The target is a bacterial HNH endonuclease.

Target sequence: MRTKNAKAISAAEGRYLAMVKRMPCAVCSKPATEAEPSEAHHIEQGLHFTAIPLCDDCHRGSFNGIHGQRRIWSVLKKTELSCLNETIRALQS

Starting antibody Fv, numbered sequentially along each chain: VH: QVQLVQSGAEVKKPGASVKVSCKASGYTDDRDWIHWVRQAPGQGLEWMGWIYPARGKRNYAQKVQGRVTMTADTSTSTAYMDLRSLRSDDTAVYYCARMDMKLIMDVWGQGTTVTVSS VL: DIVMTQTPLSLSVTPGQPASISCKSSQSLVDSDGNNPLYWYLQKPGQPPQLLIYEASNRASGVPDRFSGSGSGTDFTLKISRVEAEDVGIYYCMQSLEGPGTFGQGTKVEIK

The predicted pose of the binder on its target:
Amino acid sequence: MRTKNAKAISAAEGRYLAMVKRMPCAVCSKPATEAEPSEAHHIEQGLHFTAIPLCDDCHRGSFNGIHGQRRIWSVLKKTELSCLNETIRALQS
Amino acid sequence: QVQLVQSGAEVKKPGASVKVSCKASGYTDDRDWIHWVRQAPGQGLEWMGWIYPARGKRNYAQKVQGRVTMTADTSTSTAYMDLRSLRSDDTAVYYCARMDMKLIMDVWGQGTTVTVSS
Amino acid sequence: DIVMTQTPLSLSVTPGQPASISCKSSQSLVDSDGNNPLYWYLQKPGQPPQLLIYEASNRASGVPDRFSGSGSGTDFTLKISRVEAEDVGIYYCMQSLEGPGTFGQGTKVEIK
Repeated sequence: MRTKNAKAISAAEGRYLAMVKRMPCAVCSKPATEAEPSEAHHIEQGLHFTAIPLCDDCHRGSFNGIHGQRRIWSVLKKTELSCLNETIRALQS
Repeated sequence: QVQLVQSGAEVKKPGASVKVSCKASGYTDDRDWIHWVRQAPGQGLEWMGWIYPARGKRNYAQKVQGRVTMTADTSTSTAYMDLRSLRSDDTAVYYCARMDMKLIMDVWGQGTTVTVSS
Repeated sequence: DIVMTQTPLSLSVTPGQPASISCKSSQSLVDSDGNNPLYWYLQKPGQPPQLLIYEASNRASGVPDRFSGSGSGTDFTLKISRVEAEDVGIYYCMQSLEGPGTFGQGTKVEIK
């Protein structure tokens, strides 16, 4: 067993996360590819429908990342909620 | 090596519009900002605004807000600055400049002279 | 808007002597992570501006080591250890902490 503490992800949640990883970065618009997919960043841990697509730099980069200095987030006036709104809107079209 | 080549000089009358182009060649990325900076004769540099083509995001200096539109055509790697309702104090050299993802503005166009006279 | 003030506005220097230019901002440019988005440009006669220093103290590629930047917060300095004829032009500081960015008024450097 991989882990006995892992929470089950519903089929709908799994499909959403898969779609998010194929979307461009919600901040800088870096394209997602099979070799370099977007990372699914959860705004709220455990709430899979709060995931947004981020490239490595906008997610974990020390200068630009949400977990770093957030420089590009500030310059482009992006927030986690604005990114989620855009992500949902793109999936509705 | 990235290079920025701007459109040629323009002579305009007050009340007209001008549209300056800035074409990037060499390695380019839609995830670079294009800034527009102008310089009136004998004066310093004045920032006008930037566009981030990858998202179509724009930010304009308050002095030109309402009179300027910055656009980009990513298929041709060309940015444009459209300044409307021209006045004599808009006479300047207009520069475009590229800023990268580390927020370093290191590549400048050659400048475009815009003369506004009656 | 953040106002950038340069002193002096004009500087006449004997070749081979040092020069120093001050740039003061109306607000601190240091963010919570210690970054200083302060830049120095040289505009030689008839040319577009060229980058000399980024992030207060880092020399841009190809810039001679006689140029150095220092400072933090509101007070920044560009130093030229030995001025040469090719260094003539107008020097600008610029902040990019808040967009739109703003430039200082410029410092004209001439050779005596």

All structures and effects on binding described here are computed, not measured.

The first mutant carries VH W33F, in CDR-H1, where the starting tryptophan rests against the target's helical residues Ile72, Val75 and Leu76. Predicted binding is much stronger. VH Phe33 touches the same three residues, so the gain does not come from a new partner. The smaller ring, which lacks the indole's polar NH, may simply fit this aliphatic patch better. This mutant becomes the parent, the design on which further edits are made.

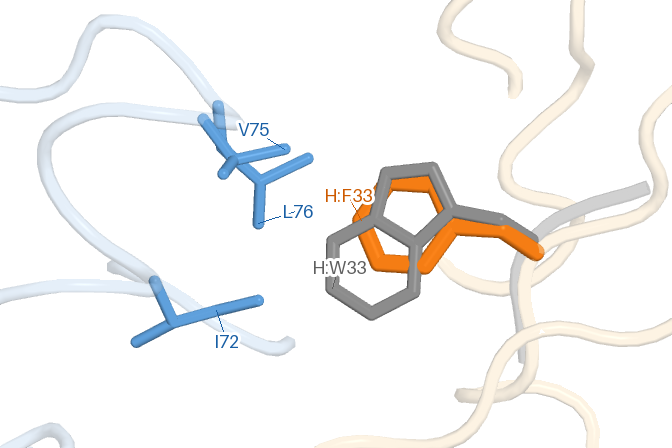
VH W33F beside target Ile72, Val75 and Leu76, with the old side chain in gray, the new one in orange and target residues in blue. Throughout, dashed lines are the polar contacts of just the one model drawn; the text follows the consensus of the predictions, so the two can differ.

VH F33I puts a branched aliphatic side chain in place of the ring that lies on target Ile72, Val75 and Leu76. The edit is predicted to be severely damaging, and no reliable bound arrangement emerges. Hydrophobicity alone seems insufficient here, as isoleucine probably lacks the reach and flat surface needed to cover the patch. The parent keeps VH Phe33.

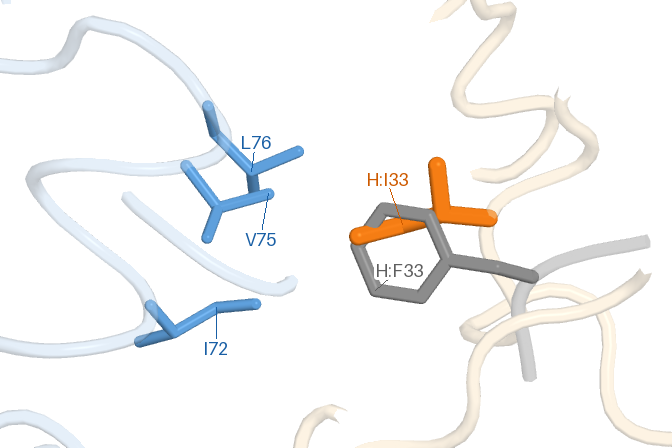
VH F33I, shown with target Ile72, Val75 and Leu76.

In CDR-L1, VL N35S shortens an asparagine that hydrogen-bonds to target Gln69. The change is predicted to be tolerated, with binding about level with the parent's. The serine loses that bond and only grazes target Arg71, which suggests that the bond contributes little. With no clear gain, the edit is not carried forward.

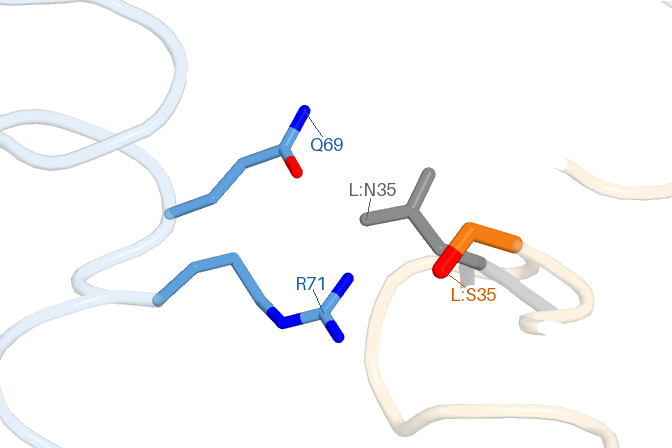
VL N35S near target Gln69 and Arg71.

The next mutant combines VH R55F in CDR-H2 with VH M101E in CDR-H3. VH Arg55 hydrogen-bonds to the target's Ala26 backbone and Ser29, forms a salt bridge with its Glu86, and sits near its positively charged Lys78. VH Met101 lies against target Cys28 and Ile72, with a backbone hydrogen bond to target Asn64. Together the edits are predicted to destabilize the complex greatly. The Fv cannot be placed with confidence, and neither edit can be singled out. Losing polar bonds at one site and bringing a charge to a nonpolar surface at the other are both plausible costs. The parent stands.

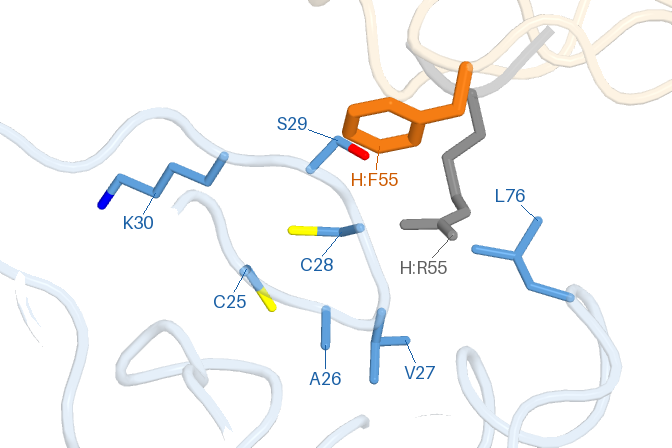
VH R55F overlaid on the parent's pose, with target Cys25 through Lys30 and Leu76.

VH M101Y and VH L103W make two CDR-H3 residues aromatic. In the parent, the methionine touches target Cys28 and Ile72, and the leucine touches target Phe63, Arg71 and Val75. The modelled interaction gets weaker. VH Tyr101 keeps the backbone bond to target Asn64, but its side chain now lies against target Asp57. VH Trp103 retains the leucine's partners, adds target Ile72 and hydrogen-bonds to target Asn64. Elsewhere, VH Tyr52 reaches target Ile72 and VH Arg55 bonds to the target's Val27 backbone, while VL Asn35 loses its bond to target Gln69. The added contacts may fail to repay the loss of methionine packing, or two bulky rings may strain the loop. Neither edit is kept.

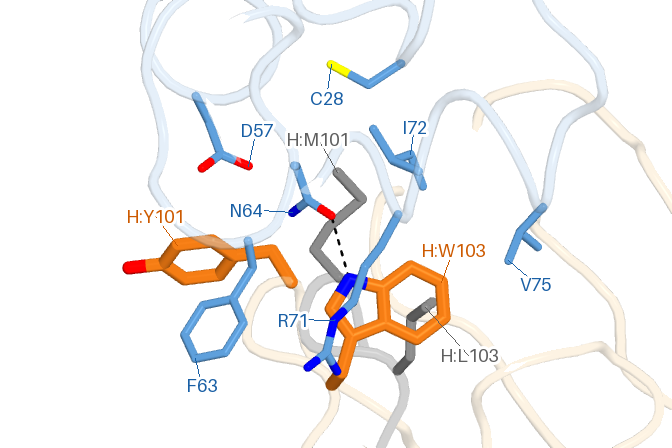
VH M101Y and VH L103W among target Cys28, Asp57, Phe63, Asn64, Arg71, Ile72 and Val75.

VH R31F replaces a CDR-H1 arginine that leans on target Cys28 and Lys30. Predicted binding is far weaker, and the mutant has no dependable pose from which to read contacts. A flexible side chain with a polar tip may follow this target loop more easily than a rigid ring does. VH Arg31 stays.

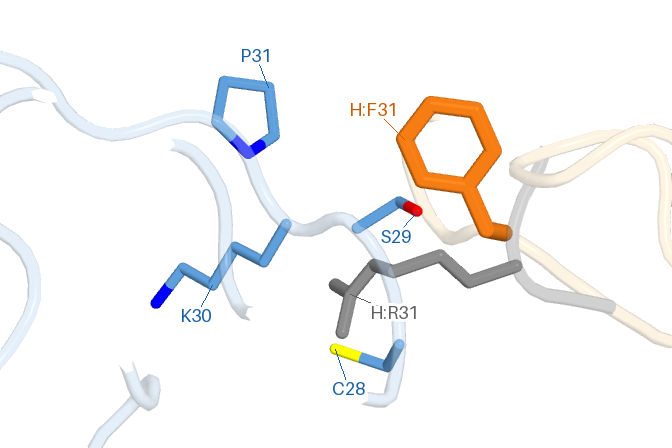
VH R31F alongside target Cys28, Ser29, Lys30 and Pro31.

In CDR-H2, VH Y52V changes a tyrosine that contacts target Cys28 and Leu76 and hydrogen-bonds to the backbone of that cysteine. The edit is predicted to weaken binding sharply. The bound geometry becomes uncertain, but valine is likely too short to span the target's loop and helix, and its side chain cannot form a hydrogen bond. The parent retains the tyrosine.

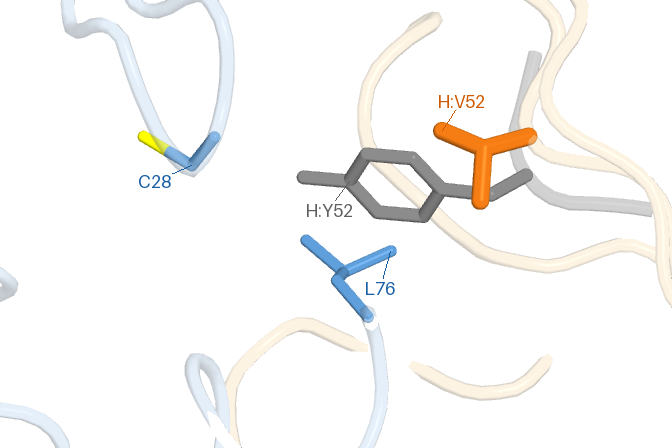
VH Y52V with target Cys28 and Leu76.

VH F33Y adds a hydroxyl to the ring that meets target Ile72, Val75 and Leu76. This is predicted to be highly damaging, and no trustworthy complex is obtained. A likely reason is that the hydroxyl crowds the patch or becomes buried without a hydrogen-bond partner. Phenylalanine, favored over tryptophan, isoleucine and tyrosine, remains in the parent.

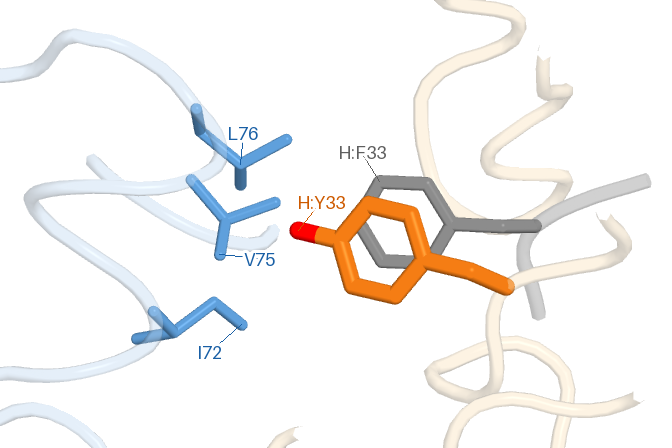
VH F33Y facing target Ile72, Val75 and Leu76.

VH R55Y is paired with VL N35E. The arginine makes polar contacts with target Ala26, Ser29 and Glu86, and the asparagine bonds to target Gln69. The modelled interaction becomes much weaker, with no well-defined placement of the Fv. As in the mutant containing VH R55F, a ring may be a poor substitute for a flexible hydrogen-bond donor, although the new VL charge could also contribute. Both edits are dropped.

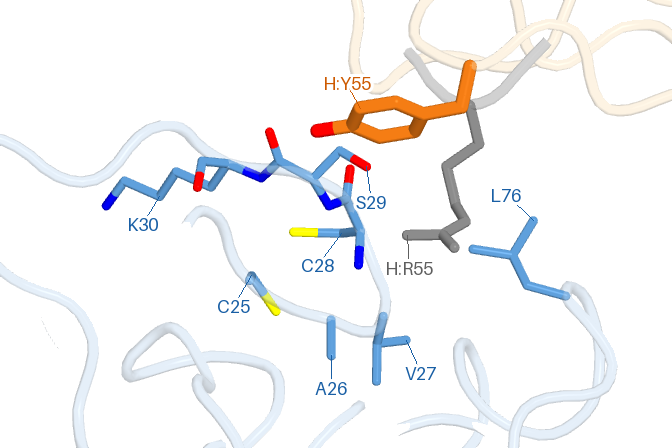
VH R55Y superimposed on the parent's pose, near target Cys25 through Lys30 and Leu76.

Another double mutant joins VH L103R to VL E55Q, in CDR-L2. VH Leu103 sits against target Phe63, Arg71 and Val75, and in the parent VL Glu55 forms a salt bridge with that same arginine. The pair is predicted to destabilize the complex severely. No pose is reliable enough to inspect, but both edits make the surroundings of target Arg71 more positive, one by adding a cation and the other by removing an anion. That shift, along with the loss of leucine packing, may account for the result. The parent is unchanged.

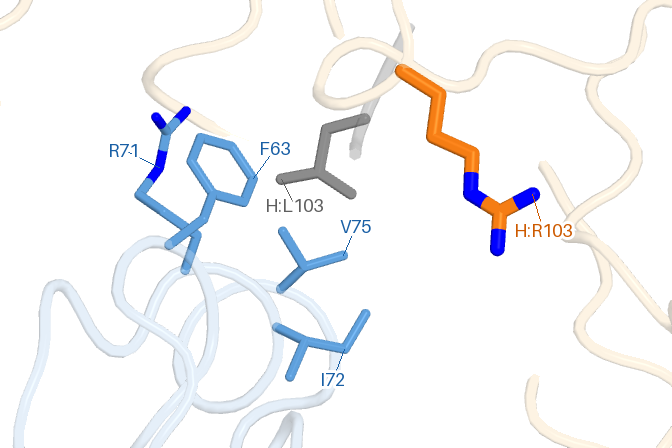
VH L103R placed on the parent's pose, with target Phe63, Arg71, Ile72 and Val75.

VH R55Q substitutes a neutral amide for the arginine that bonds to the target's Ala26 backbone and Ser29, pairs with its Glu86 and lies close to its Lys78. The edit is predicted to be advantageous. VH Gln55 keeps a hydrogen bond to target Ser29 and makes one to the target's Val27 backbone. Nearby, VH Lys57 gains a bond to the target's Leu76 backbone, though it also comes close to target Lys78. Glutamine seems to satisfy the loop without placing a positive charge at this position, which may outweigh the lost salt bridge. This mutant, carrying VH W33F and VH R55Q, is the new parent.

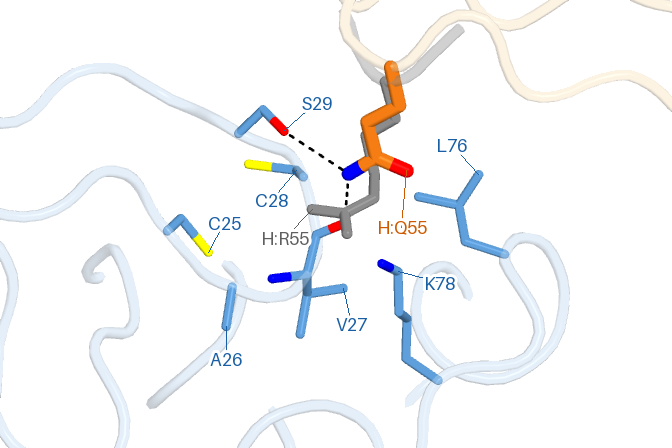
VH R55Q with target Cys25 through Ser29, Leu76 and Lys78.

VH W50L shrinks a CDR-H2 tryptophan that makes only glancing contact with target Val75 and Leu76 in the parent. Predicted binding is much weaker. The leucine just brushes target Val75, while VH Gln55 gains a hydrogen bond to target Lys78 and VL Asp31 meets target Gln69. These contacts do not explain so large a loss. Possibly the indole supports neighboring binder side chains. The tryptophan is retained.

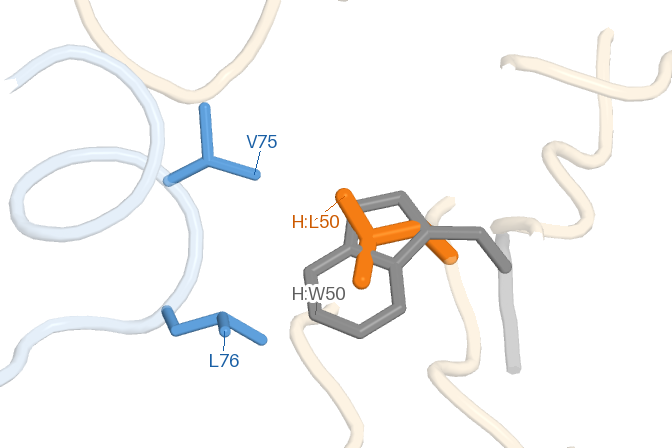
VH W50L next to target Val75 and Leu76.

VH Q55F exchanges the amide that bonds to the target's Val27 backbone and Ser29 for a phenyl ring. The change is predicted to weaken binding greatly. VH Phe55 lies against target Val27, Cys28, Ser29 and Lys78 but makes neither hydrogen bond. VH Lys57 also loses its bond to the target's Leu76 backbone and is no longer close to target Lys78. This single edit supports the inference that the site needs polar bonding, which ring packing does not replace. The parent keeps VH Gln55.

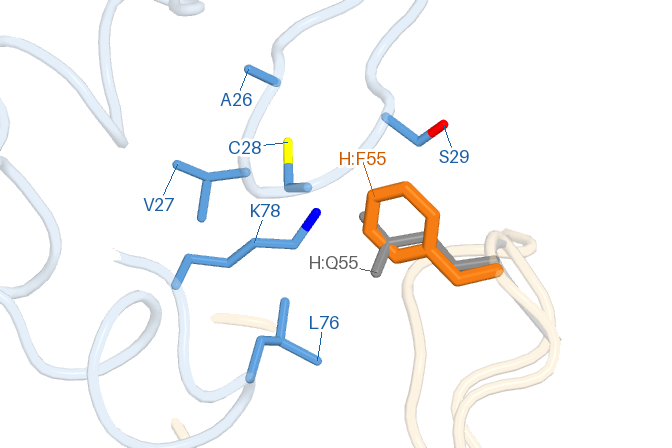
VH Q55F beside target Ala26 through Ser29, Leu76 and Lys78.

VH M101D places a short acid where methionine contacts target Cys28 and Ile72 and bonds through its backbone to target Asn64. The modelled interaction gets far weaker. The backbone bond survives, but the side-chain packing is gone, the carboxylate sits near target Asp57, and VH Phe33 loses contact with target Ile72. Charge repulsion and a disrupted hydrophobic cluster are the likely causes, consistent with the mutant containing VH M101E. The edit is discarded.

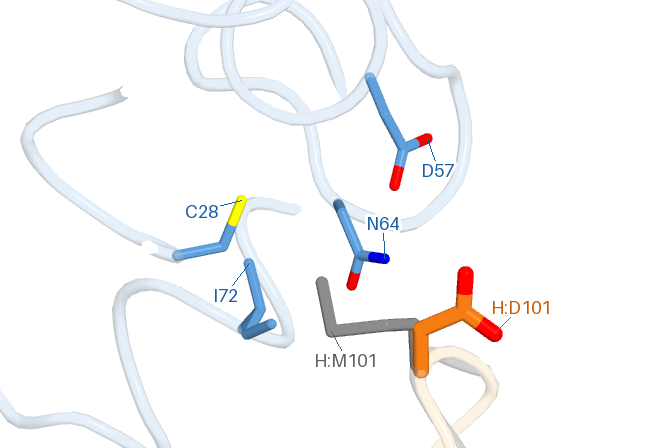
VH M101D among target Cys28, Asp57, Asn64 and Ile72.

VH R58T in CDR-H2 comes together with VL D31E in CDR-L1. The arginine has no persistent contact with the target, while the aspartate forms a salt bridge with target Arg71. The pair is predicted to stabilize the complex. VL Glu31 keeps the salt bridge and also rests against target Arg71, whereas VH Thr58 still makes no lasting contact. The longer acid may reach its partner more comfortably, but an indirect effect of the VH edit cannot be excluded, since neither is tested alone. Both are carried forward.

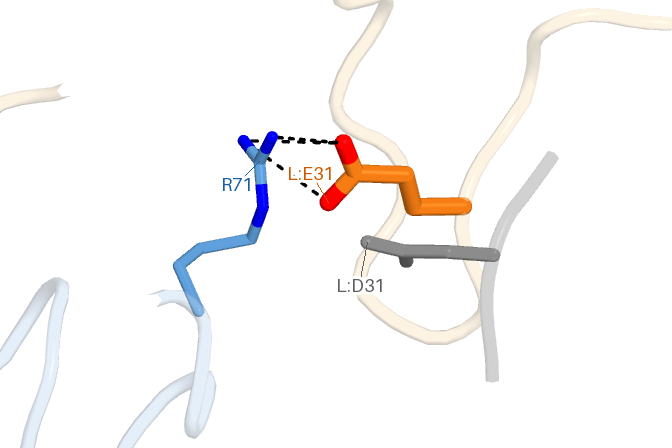
VL D31E with target Arg71.

The best design of the series carries VH W33F, VH R55Q, VH R58T and VL D31E. Its predicted binding is far stronger than that of the starting Fv, and its interface is modelled with confidence.

Final sequence: VH: QVQLVQSGAEVKKPGASVKVSCKASGYTDDRDFIHWVRQAPGQGLEWMGWIYPAQGKTNYAQKVQGRVTMTADTSTSTAYMDLRSLRSDDTAVYYCARMDMKLIMDVWGQGTTVTVSS VL: DIVMTQTPLSLSVTPGQPASISCKSSQSLVESDGNNPLYWYLQKPGQPPQLLIYEASNRASGVPDRFSGSGSGTDFTLKISRVEAEDVGIYYCMQSLEGPGTFGQGTKVEIK

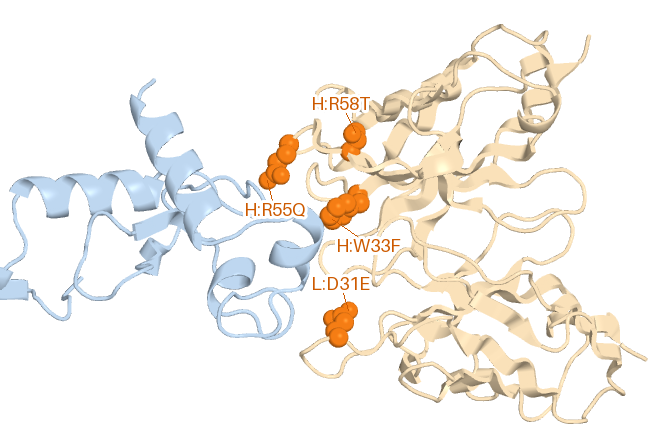
The whole final complex, with the target in pale blue, the binder in pale orange and side chains that differ from the start as orange spheres.

For this target, the predictions favor a closely fitted hydrophobic center on the helical patch formed by its Ile72, Val75 and Leu76. Phenylalanine is the best residue tried at VH 33, and tyrosine at VH 52 links that patch to target Cys28. Methionine at VH 101 and leucine at VH 103 extend the nonpolar surface, although the leucine is varied only in double mutants. Tryptophan at VH 50 is worth keeping despite its light contact.

Around this center, the predictions favor flexible polar side chains: arginine at VH 31 against target Cys28 and Lys30, a neutral glutamine at VH 55 bonding to target Val27 and Ser29, and an acid at VL 31 facing target Arg71. Glutamate is preferred there, at least alongside VH Thr58, while VL 35 accepts either asparagine or serine. The predictions argue against aromatic rings at VH 31 or VH 55, smaller aliphatic replacements for the rings at VH 33, 50 and 52, a ring hydroxyl at VH 33, and an acid at VH 101 near target Asp57. Less certainly, they also disfavor making both CDR-H3 contact residues aromatic or adding positive charge around target Arg71.